# Designing a minibinder against a small secreted fungal protein

The target is a small secreted protein from the Dikarya, a major group of fungi, and the sequence used here may be just one domain of it. Its binding site combines a stretch of strands, the loops beside them and a hydrophobic helix near the N-terminus.

Target sequence: MRFSVTSAIAIIAGLTASGSAFVIDTFSGTNCDVVVQTGVNIWDNTCATWPEGFRSFKITVWGGSHQYAYFFAPDNCGSLPGAIGQGYVDSTTNNFRLGDCYHFNGASANAIASYAG

The binder has 71 residues and three helices.

Starting binder sequence: DPEDRFELMREVQRELREERGLSSEQANKFIDVFMKYREEQGGDLSPEEMRELFEEFLENLEEVKEEYLNQ

Modelled complex:
């Protein structure tokens, strides 16, 4: 019916995931200068958190068609009033260029969620 | 409903960080490994199958940590 987790772990180690995820680097300064975490896949319908926060980021791989991201000030994927940034993370809307540094005008984001909206 | 999805996302993160003691980096990687496996399955698992798979990953948390989360 389903693979065991041990077998799944071994198989997944060799896979490159794309499609419904974009890739982000997060930084503690406002100019992408001090790394917090790099190469983070943000899958649609998931939540990633950073309790210490990040003030800037780069998109390094675009996500799936019409994938949309929300950046939250709370360190959870809270309600939409907590979002301090948002936008499509796919290649067709040109909201975020790959490798460019974006920030929240000095504010800190502590979570990212995305979903097709 | 986006608010319902955000509530579910919060519960997953709370489970990984507070109940299972993962760092934020480990939790984010755990979700990535889980979602890559879902994608390999064709992405057509029912909500019940997804929950069962997530629980199975949690039962094997030490293997997941050793293989993928401590990199």
């Amino acid at each position: 019916m389903r693979f065991s987790v041990t077998s799944a772990i071994a198989i997944i180690a060799g896979l490159t995931a794309s499609g419904s995820a974009f890739v982000i680097d997060t930084f503690s300064g406002t100019n992408c200068d001090v790394v917090v975490q790099t190469g983070v896949n943000i899958w649609d319908n998931t939540c990633a958190t950073w309790p210490e926060g990040f003030r800037s980021f780069k998109i390094t791989v675009w996500g799936g068609s019409h994938q949309y991201a929300y950046f939250f000030a709370p360190d959870n994927c809270g309600s939409l009033p907590g979002a301090i940034g948002q936008g499509y993370v796919d290649s067709t809307t040109n909201n975020f260029r790959l490798g460019d540094c974006y920030h929240f005008n000095g504010a800190s984001a502590n979570a990212i969620a995305s979903y097709a909206g | 409903d986006p608010e319902d999805r955000f509530e579910l996302m919060r519960e997953v993160q709370r489970e990984l960080r507070e109940e299972r003691g993962l760092s934020s980096e480990q939790a984010n990687k755990f979700i990535d490994v889980f979602m890559k496996y879902r994608e390999e399955q064709g992405g057509d698992l029912s909500p019940e199958e997804m929950r069962e798979l997530f629980e199975e990953f949690l039962e094997n948390l030490e293997e997941v940590k050793e293989e993928y989360l401590n990199q």

All structures and binding effects here are computed predictions, plausible but unmeasured. Each step mutates the parent sequence, the best design so far, and is compared with it. Mutated positions always belong to the binder.

## Helices 1 and 2 along the target's strands

Step 1 introduces N to F at position 28 and D to L at position 32, both in helix 2. The pair is predicted to weaken binding. In the parent, N28 hydrogen-bonds to target Q37 and the backbone of target T49, while D32 bonds to target N41 and W43. The variant has no reliable pose, but neither new side chain can form such bonds, which is a likely cause. The parent stays.

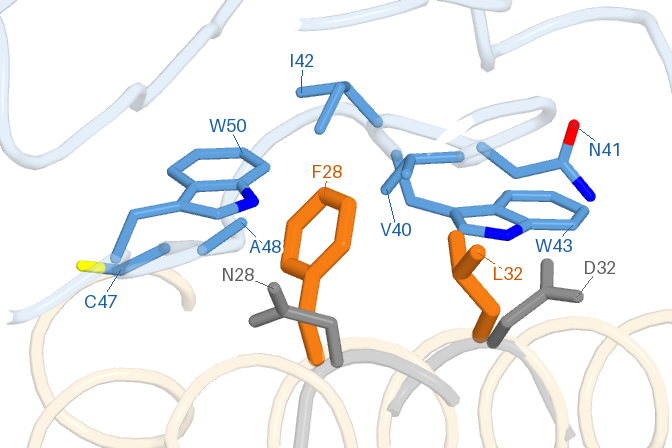
N to F at position 28 and D to L at position 32, overlaid on the parent's pose near target N41, W43 and W50, with old side chains gray, new ones orange and target residues blue. Throughout, dashed lines are the polar contacts of just the one model drawn; a bond that most other predictions lack is treated as absent in the text.

Step 2 combines R to A at position 10, N to H at position 28 and V to I at position 64. Together they are predicted to strengthen binding greatly. H28 keeps both hydrogen bonds of the asparagine and now lies against target V40 and W50: an imidazole offers a flat ring without giving up polarity. A10 loses the arginine's contacts with target N76 and C77, while binder F6 gains contact with target N45, T46 and C47. In helix 3, I64 sits more firmly on target I9. The credit cannot be divided, and all three mutations enter the parent sequence.

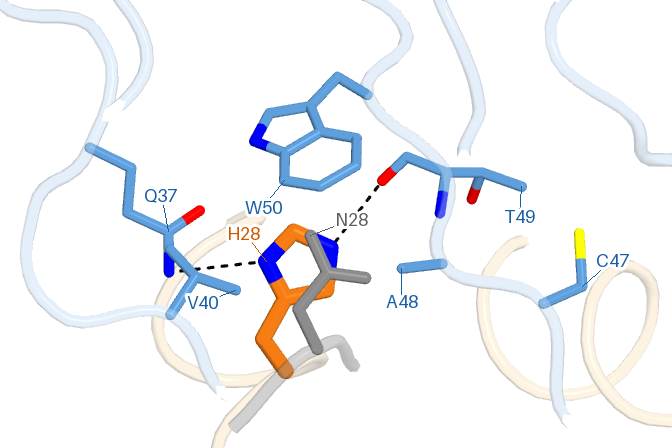
N to H at position 28, with target Q37, V40, T49 and W50.

Step 3 makes D to I at position 32, Y to N at position 37 and N to D at position 60, a set predicted to be severely damaging. No dependable complex emerges. Isoleucine cannot replace the bonds from D32 to target N41 and W43, and asparagine is a small, polar substitute for the ring resting on target A8. N60 has no stable contact to lose. The set is dropped.

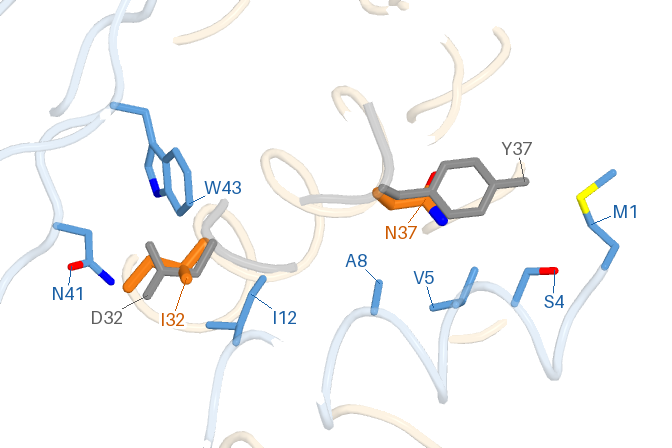
D to I at position 32 and Y to N at position 37, overlaid on the parent's pose near target A8, I12, N41 and W43.

In step 4, F to D at position 6, R to A at position 17 and V to D at position 33 are predicted to be highly deleterious, and are discarded. The parent's F6 nestles among target N45, T46, C47, C77, A113 and Y115, and its V33 touches target I9 and I12. Burying carboxylates at these sites would be costly, and alanine cannot keep the bond from R17 to target T49. With the pose uncertain, these explanations remain inferences.

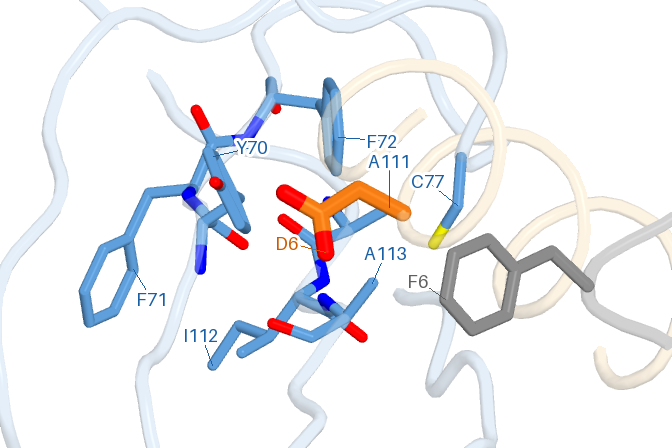
F to D at position 6, overlaid on the parent's pose near target Y70, F72, C77 and A113.

Step 5 tries R to W at position 17 and H to Y at position 28. Binding is predicted to weaken sharply, so the parent stands. The variant cannot be placed with confidence. Tryptophan may not reproduce the arginine's reach to target T49 and P51. Tyrosine, like phenylalanine earlier, may be too large or wrongly shaped to bridge target Q37 and T49 as asparagine and histidine do.

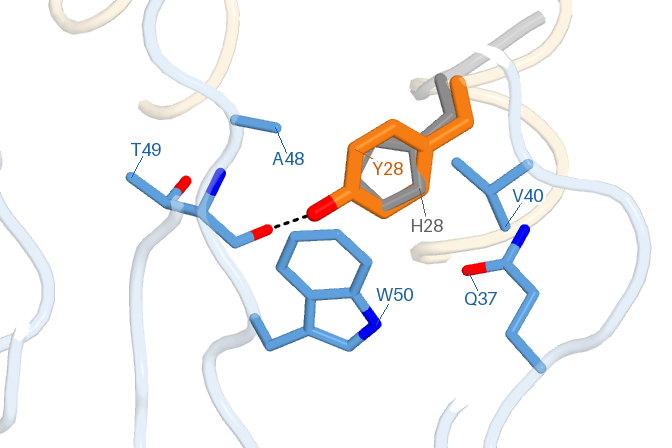
H to Y at position 28, with target Q37, V40, T49 and W50.

Step 6 brings Q to R at position 13, F to G at position 57 and E to R at position 63. This combination is predicted to be very damaging and is not kept. The amide of binder Q13 bonds to the backbone of target C47 and T49 and to the T49 side chain, an arrangement that a longer, charged arginine probably cannot match. Glycine removes the ring touching target V5 and may destabilize helix 3, whereas E63 only grazes target T6. No credible pose distinguishes these possibilities.

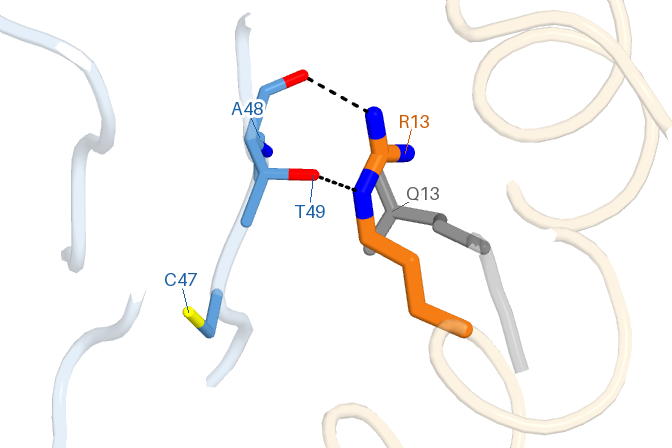
Q to R at position 13, with target C47, A48 and T49.

## The surfaces around target W43 and N45

Step 7 pairs R to I at position 14 with D to P at position 32, and is predicted to weaken binding. Either residue at position 14 merely brushes target D75. P32 touches target L15 and W43 but forms none of the aspartate's hydrogen bonds, and proline tends to distort helices. The binder shifts, and its M35 and K36 leave target W43. The parent is retained. Every replacement of D32 has been nonpolar and unfavorable, though none was tested alone.

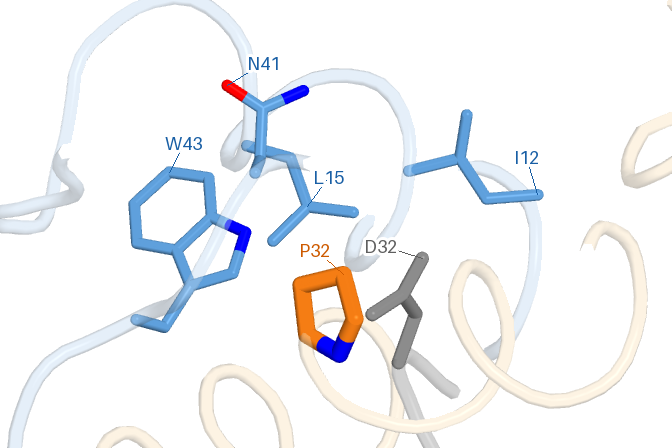
D to P at position 32, with target I12, L15, N41 and W43.

Step 8 makes M to S at position 9, S to T at position 24 and K to E at position 36. The result is predicted to be advantageous. S9 stays against target T46 and adds a hydrogen bond to the backbone of target C47, which methionine did not make. T24 keeps the serine's bond to target E52 and adds contact with target W50, plausibly through its methyl group. E36 rests on target W43 as lysine did, so the contacts reveal no benefit from the charge reversal. Binder R5 also gains a bond to target N45. All three mutations are carried forward.

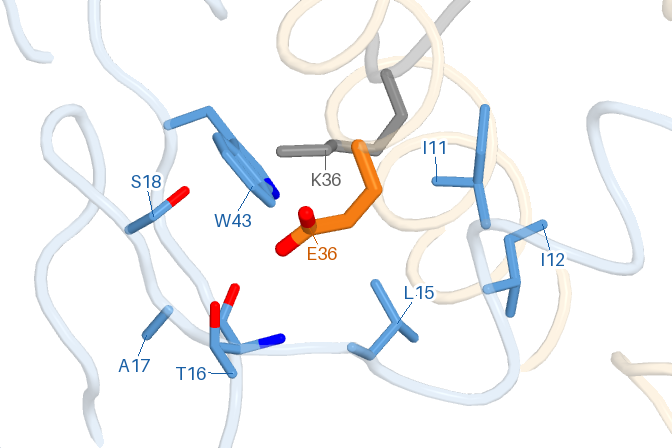
K to E at position 36, with target I12, A17 and W43.

With R to Y at position 5, A to K at position 10 and E to D at position 40, step 9 is predicted to be deleterious. Y5 still touches target N45 but loses the arginine's hydrogen bond. K10 reaches target N76 instead of sitting against target C47, much as the original arginine did. D40, like E40, contacts target I11. The missing bond is a plausible cause, and the parent is unchanged.

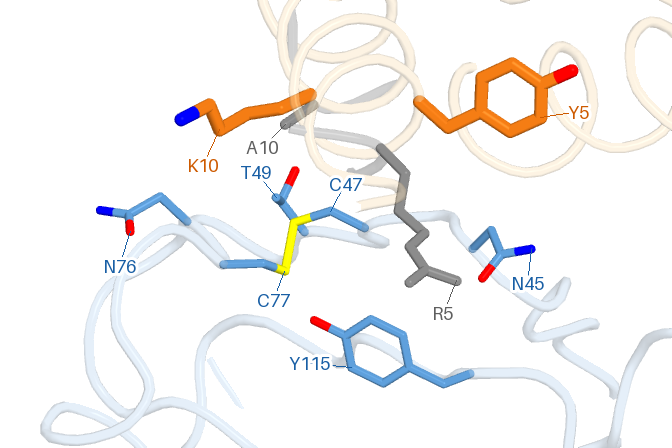
A to K at position 10 and R to Y at position 5, with target N45, C47 and N76.

Step 10 introduces S to A at position 9, Y to A at position 37 and F to L at position 57. These are predicted to weaken binding and are set aside. A9 touches target T46 and C47 but has no hydroxyl to bond with the backbone. The smaller residues at 37 and 57 give up contact with target F3, and position 37 also leaves target A8. The pose moves and binder R5 loses target N45, so the damage may extend beyond the mutated sites.

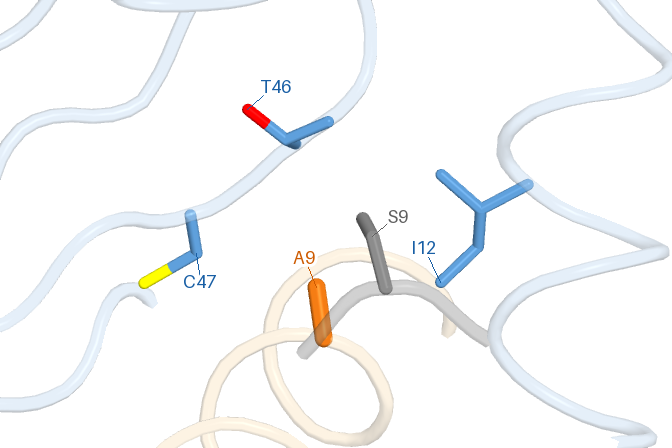
S to A at position 9, with the old binder overlaid on the new pose beside target I12, T46 and C47.

Step 11 applies F to E at position 6, E to R at position 36 and E to V at position 56. They are predicted to be strongly deleterious, and the parent stays. No trustworthy pose is found. Glutamate again puts charge where the F6 ring meets target C77, A113 and Y115, making it the leading suspect. The other mutations alter contacts with target W43 and F3, respectively, and may contribute.

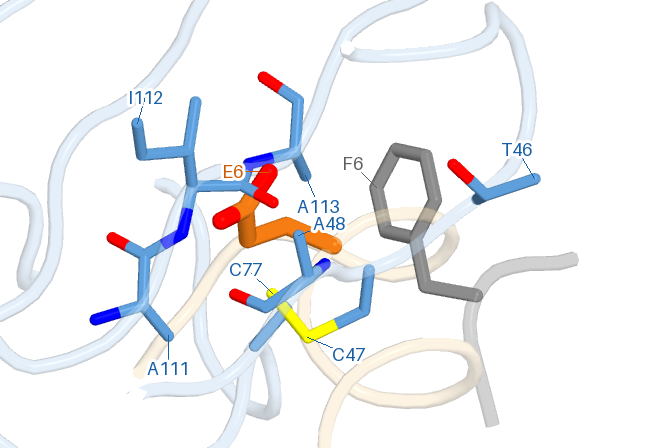
F to E at position 6, overlaid on the parent's pose near target T46, C47, C77 and A113.

## Contacts with the target's N-terminal helix

In step 12, F to L at position 57 and Y to F at position 68 are predicted to be tolerated, with essentially no change. L57 only skims target F3, which the phenylalanine contacted fully. F68 loses the tyrosine's bond to the backbone of target I9 but still lies against target I9 and I12. That hydroxyl appears dispensable, and L57 seems a less likely culprit for step 10. With no gain, the parent is kept.

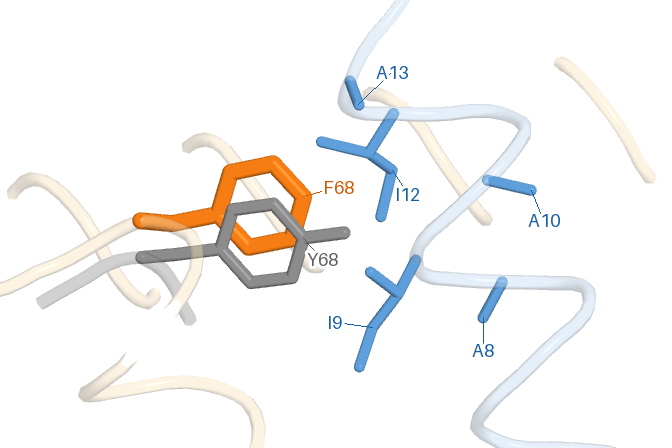
Y to F at position 68, with target I9 and I12.

Step 13 changes the end of helix 2, with E to A at position 40 and Q to L at position 41. The pair is predicted to be beneficial and joins the parent sequence. E40 touched target I11, Q41 grazed target M1 and I11, and neither replacement makes a lasting contact. The contacts therefore do not explain the gain. Removing polar groups from beside a hydrophobic surface might help, as might the helix-forming tendency of alanine and leucine.

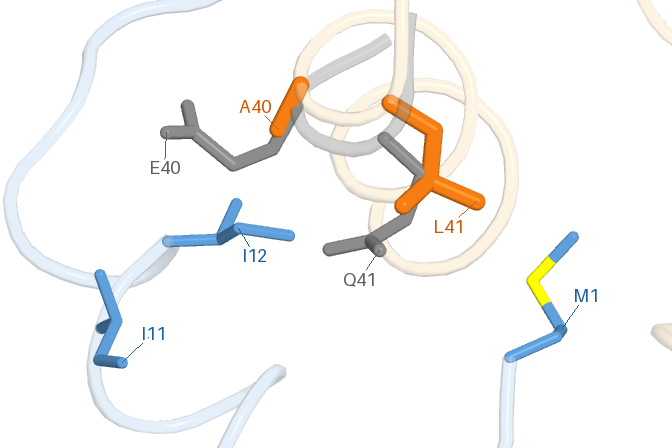
E to A at position 40 and Q to L at position 41, with target M1, I11 and I12.

## The start of helix 1 and its surroundings

Step 14 tests P to V at position 2 and F to L at position 34, which are predicted to be neutral. V2 reaches target L80 and Y115, where the parent's proline has no stable contact. Position 34 stays off the target in both designs. Extra contact at the rim evidently need not improve a design, and neither mutation is adopted.

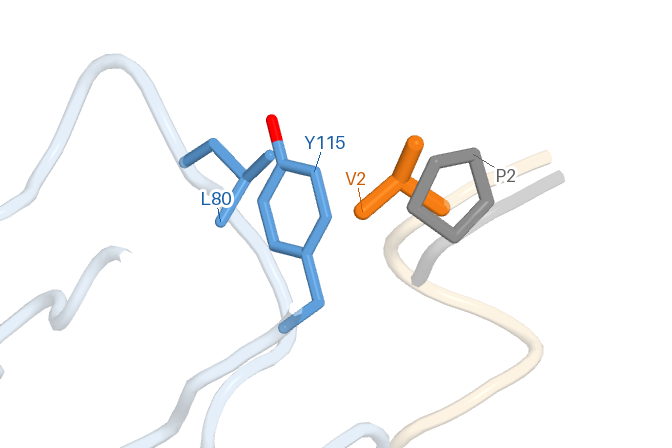
P to V at position 2, with target L80 and Y115.

Step 15 combines R to S at position 5, R to Y at position 20 and L to M at position 45. Binding is predicted to weaken greatly, and the parent remains. Binder positions 20 and 45 make no steady target contact before or after. S5 still touches target N45 but no longer hydrogen-bonds to it, presumably because serine is too short.

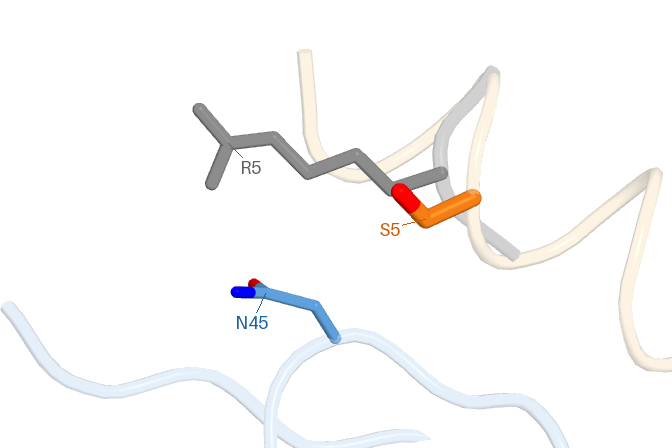
R to S at position 5, with target N45.

Step 16 pairs R to S at position 5 with Y to A at position 37. This too is predicted to be severely damaging and is discarded. The bond to target N45 disappears again, while A37 keeps contact with target I12 but no longer reaches target A8.

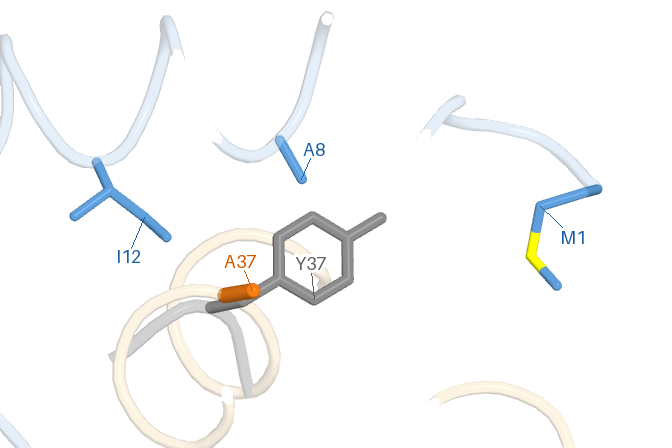
Y to A at position 37, with target M1, A8 and I12.

In step 17, R to S at position 5, S to T at position 23 and E to V at position 25 are predicted to be highly deleterious, leaving the parent in place. S5 scarcely reaches target N45. Loop position 23 stays clear of the target, and V25 contacts target Q37 more fully than glutamate did. The same serine now accompanies a large loss with three different sets of partners. This points to the importance of R5, although no variant changes it alone.

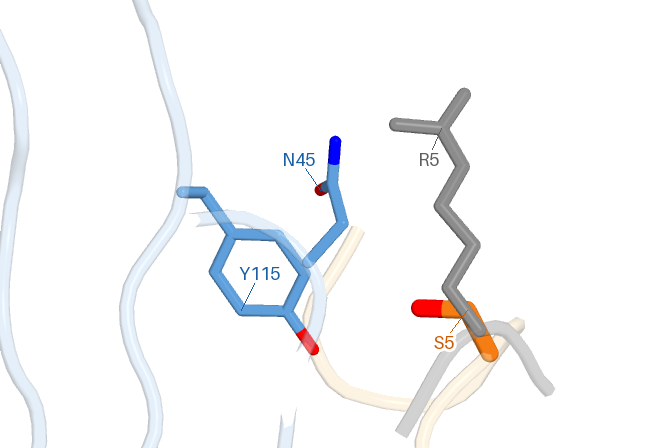
R to S at position 5, with target N45 and Y115.

Step 18 makes F to N at position 6, R to Q at position 17 and E to I at position 36. The set is predicted to weaken binding drastically and is dropped. Its pose is unreliable. Asparagine is uncharged but probably too small and polar to replace the F6 ring. Glutamine may fall short of target T49 and P51, and isoleucine changes the side chain lying on target A17 and W43.

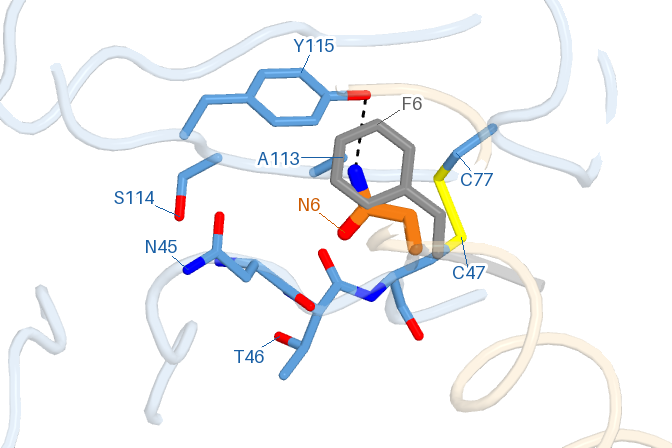
F to N at position 6, with target N45, T46, C77, A113 and Y115.

Step 19 introduces P to I at position 2, F to V at position 6 and Y to I at position 68. These are predicted to be very damaging, so the parent stands. I2 gains contact with target Y70 and Y115, and I68 touches target I9 without the tyrosine's hydrogen bond. V6 keeps target N45, T46 and Y115 but loses C77 and A113, suggesting that position 6 needs bulk as well as hydrophobicity. Binder E7 and L8 form new backbone bonds to target N45 and C47, while R5 and S9 lose contacts, hinting that helix 1 is disturbed.

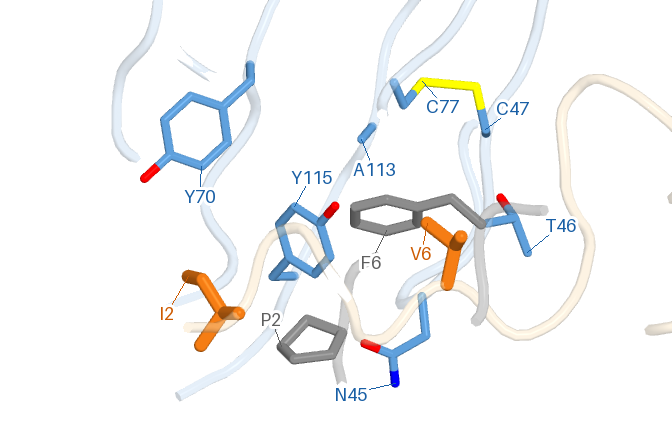
F to V at position 6 and P to I at position 2, with target Y70, C77, A113 and Y115.

## The whole interface

The best design is the one from step 13, which also carries the mutations of steps 2 and 8. It is predicted to bind far more strongly than the starting design, and its interface is modelled with confidence.

Final binder sequence: DPEDRFELSAEVQRELREERGLSTEQAHKFIDVFMEYREALGGDLSPEEMRELFEEFLENLEEIKEEYLNQ

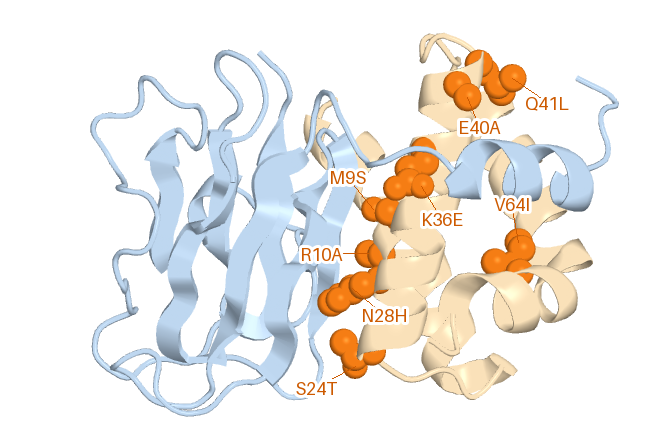
The whole final complex, with the target pale blue, the binder pale orange and side chains that differ from the start shown as orange spheres.

Because mutations came in groups, the preferences at individual positions are inferences. In helix 1, the predictions favor a large hydrophobic ring at position 6, against target C77, A113 and Y115, and a long hydrogen-bond donor, R5, reaching target N45. They also favor small residues at 9 and 10, with S9 and Q13 bonding to the target backbone and R17 reaching target T49.

In helix 2, they favor H28 bridging target Q37 and T49, T24 beside target W50 and E52, and D32 bonding to target N41 and W43. Facing the target's N-terminal helix, aromatic residues at 37 and 68 and nonpolar ones at 40 and 41 fare well.

The predictions argue against polar or smaller residues at position 6, serine at 5, larger rings at 28 and nonpolar replacements at 32. Added contact at the rim does not appear to compensate for disturbing these central positions.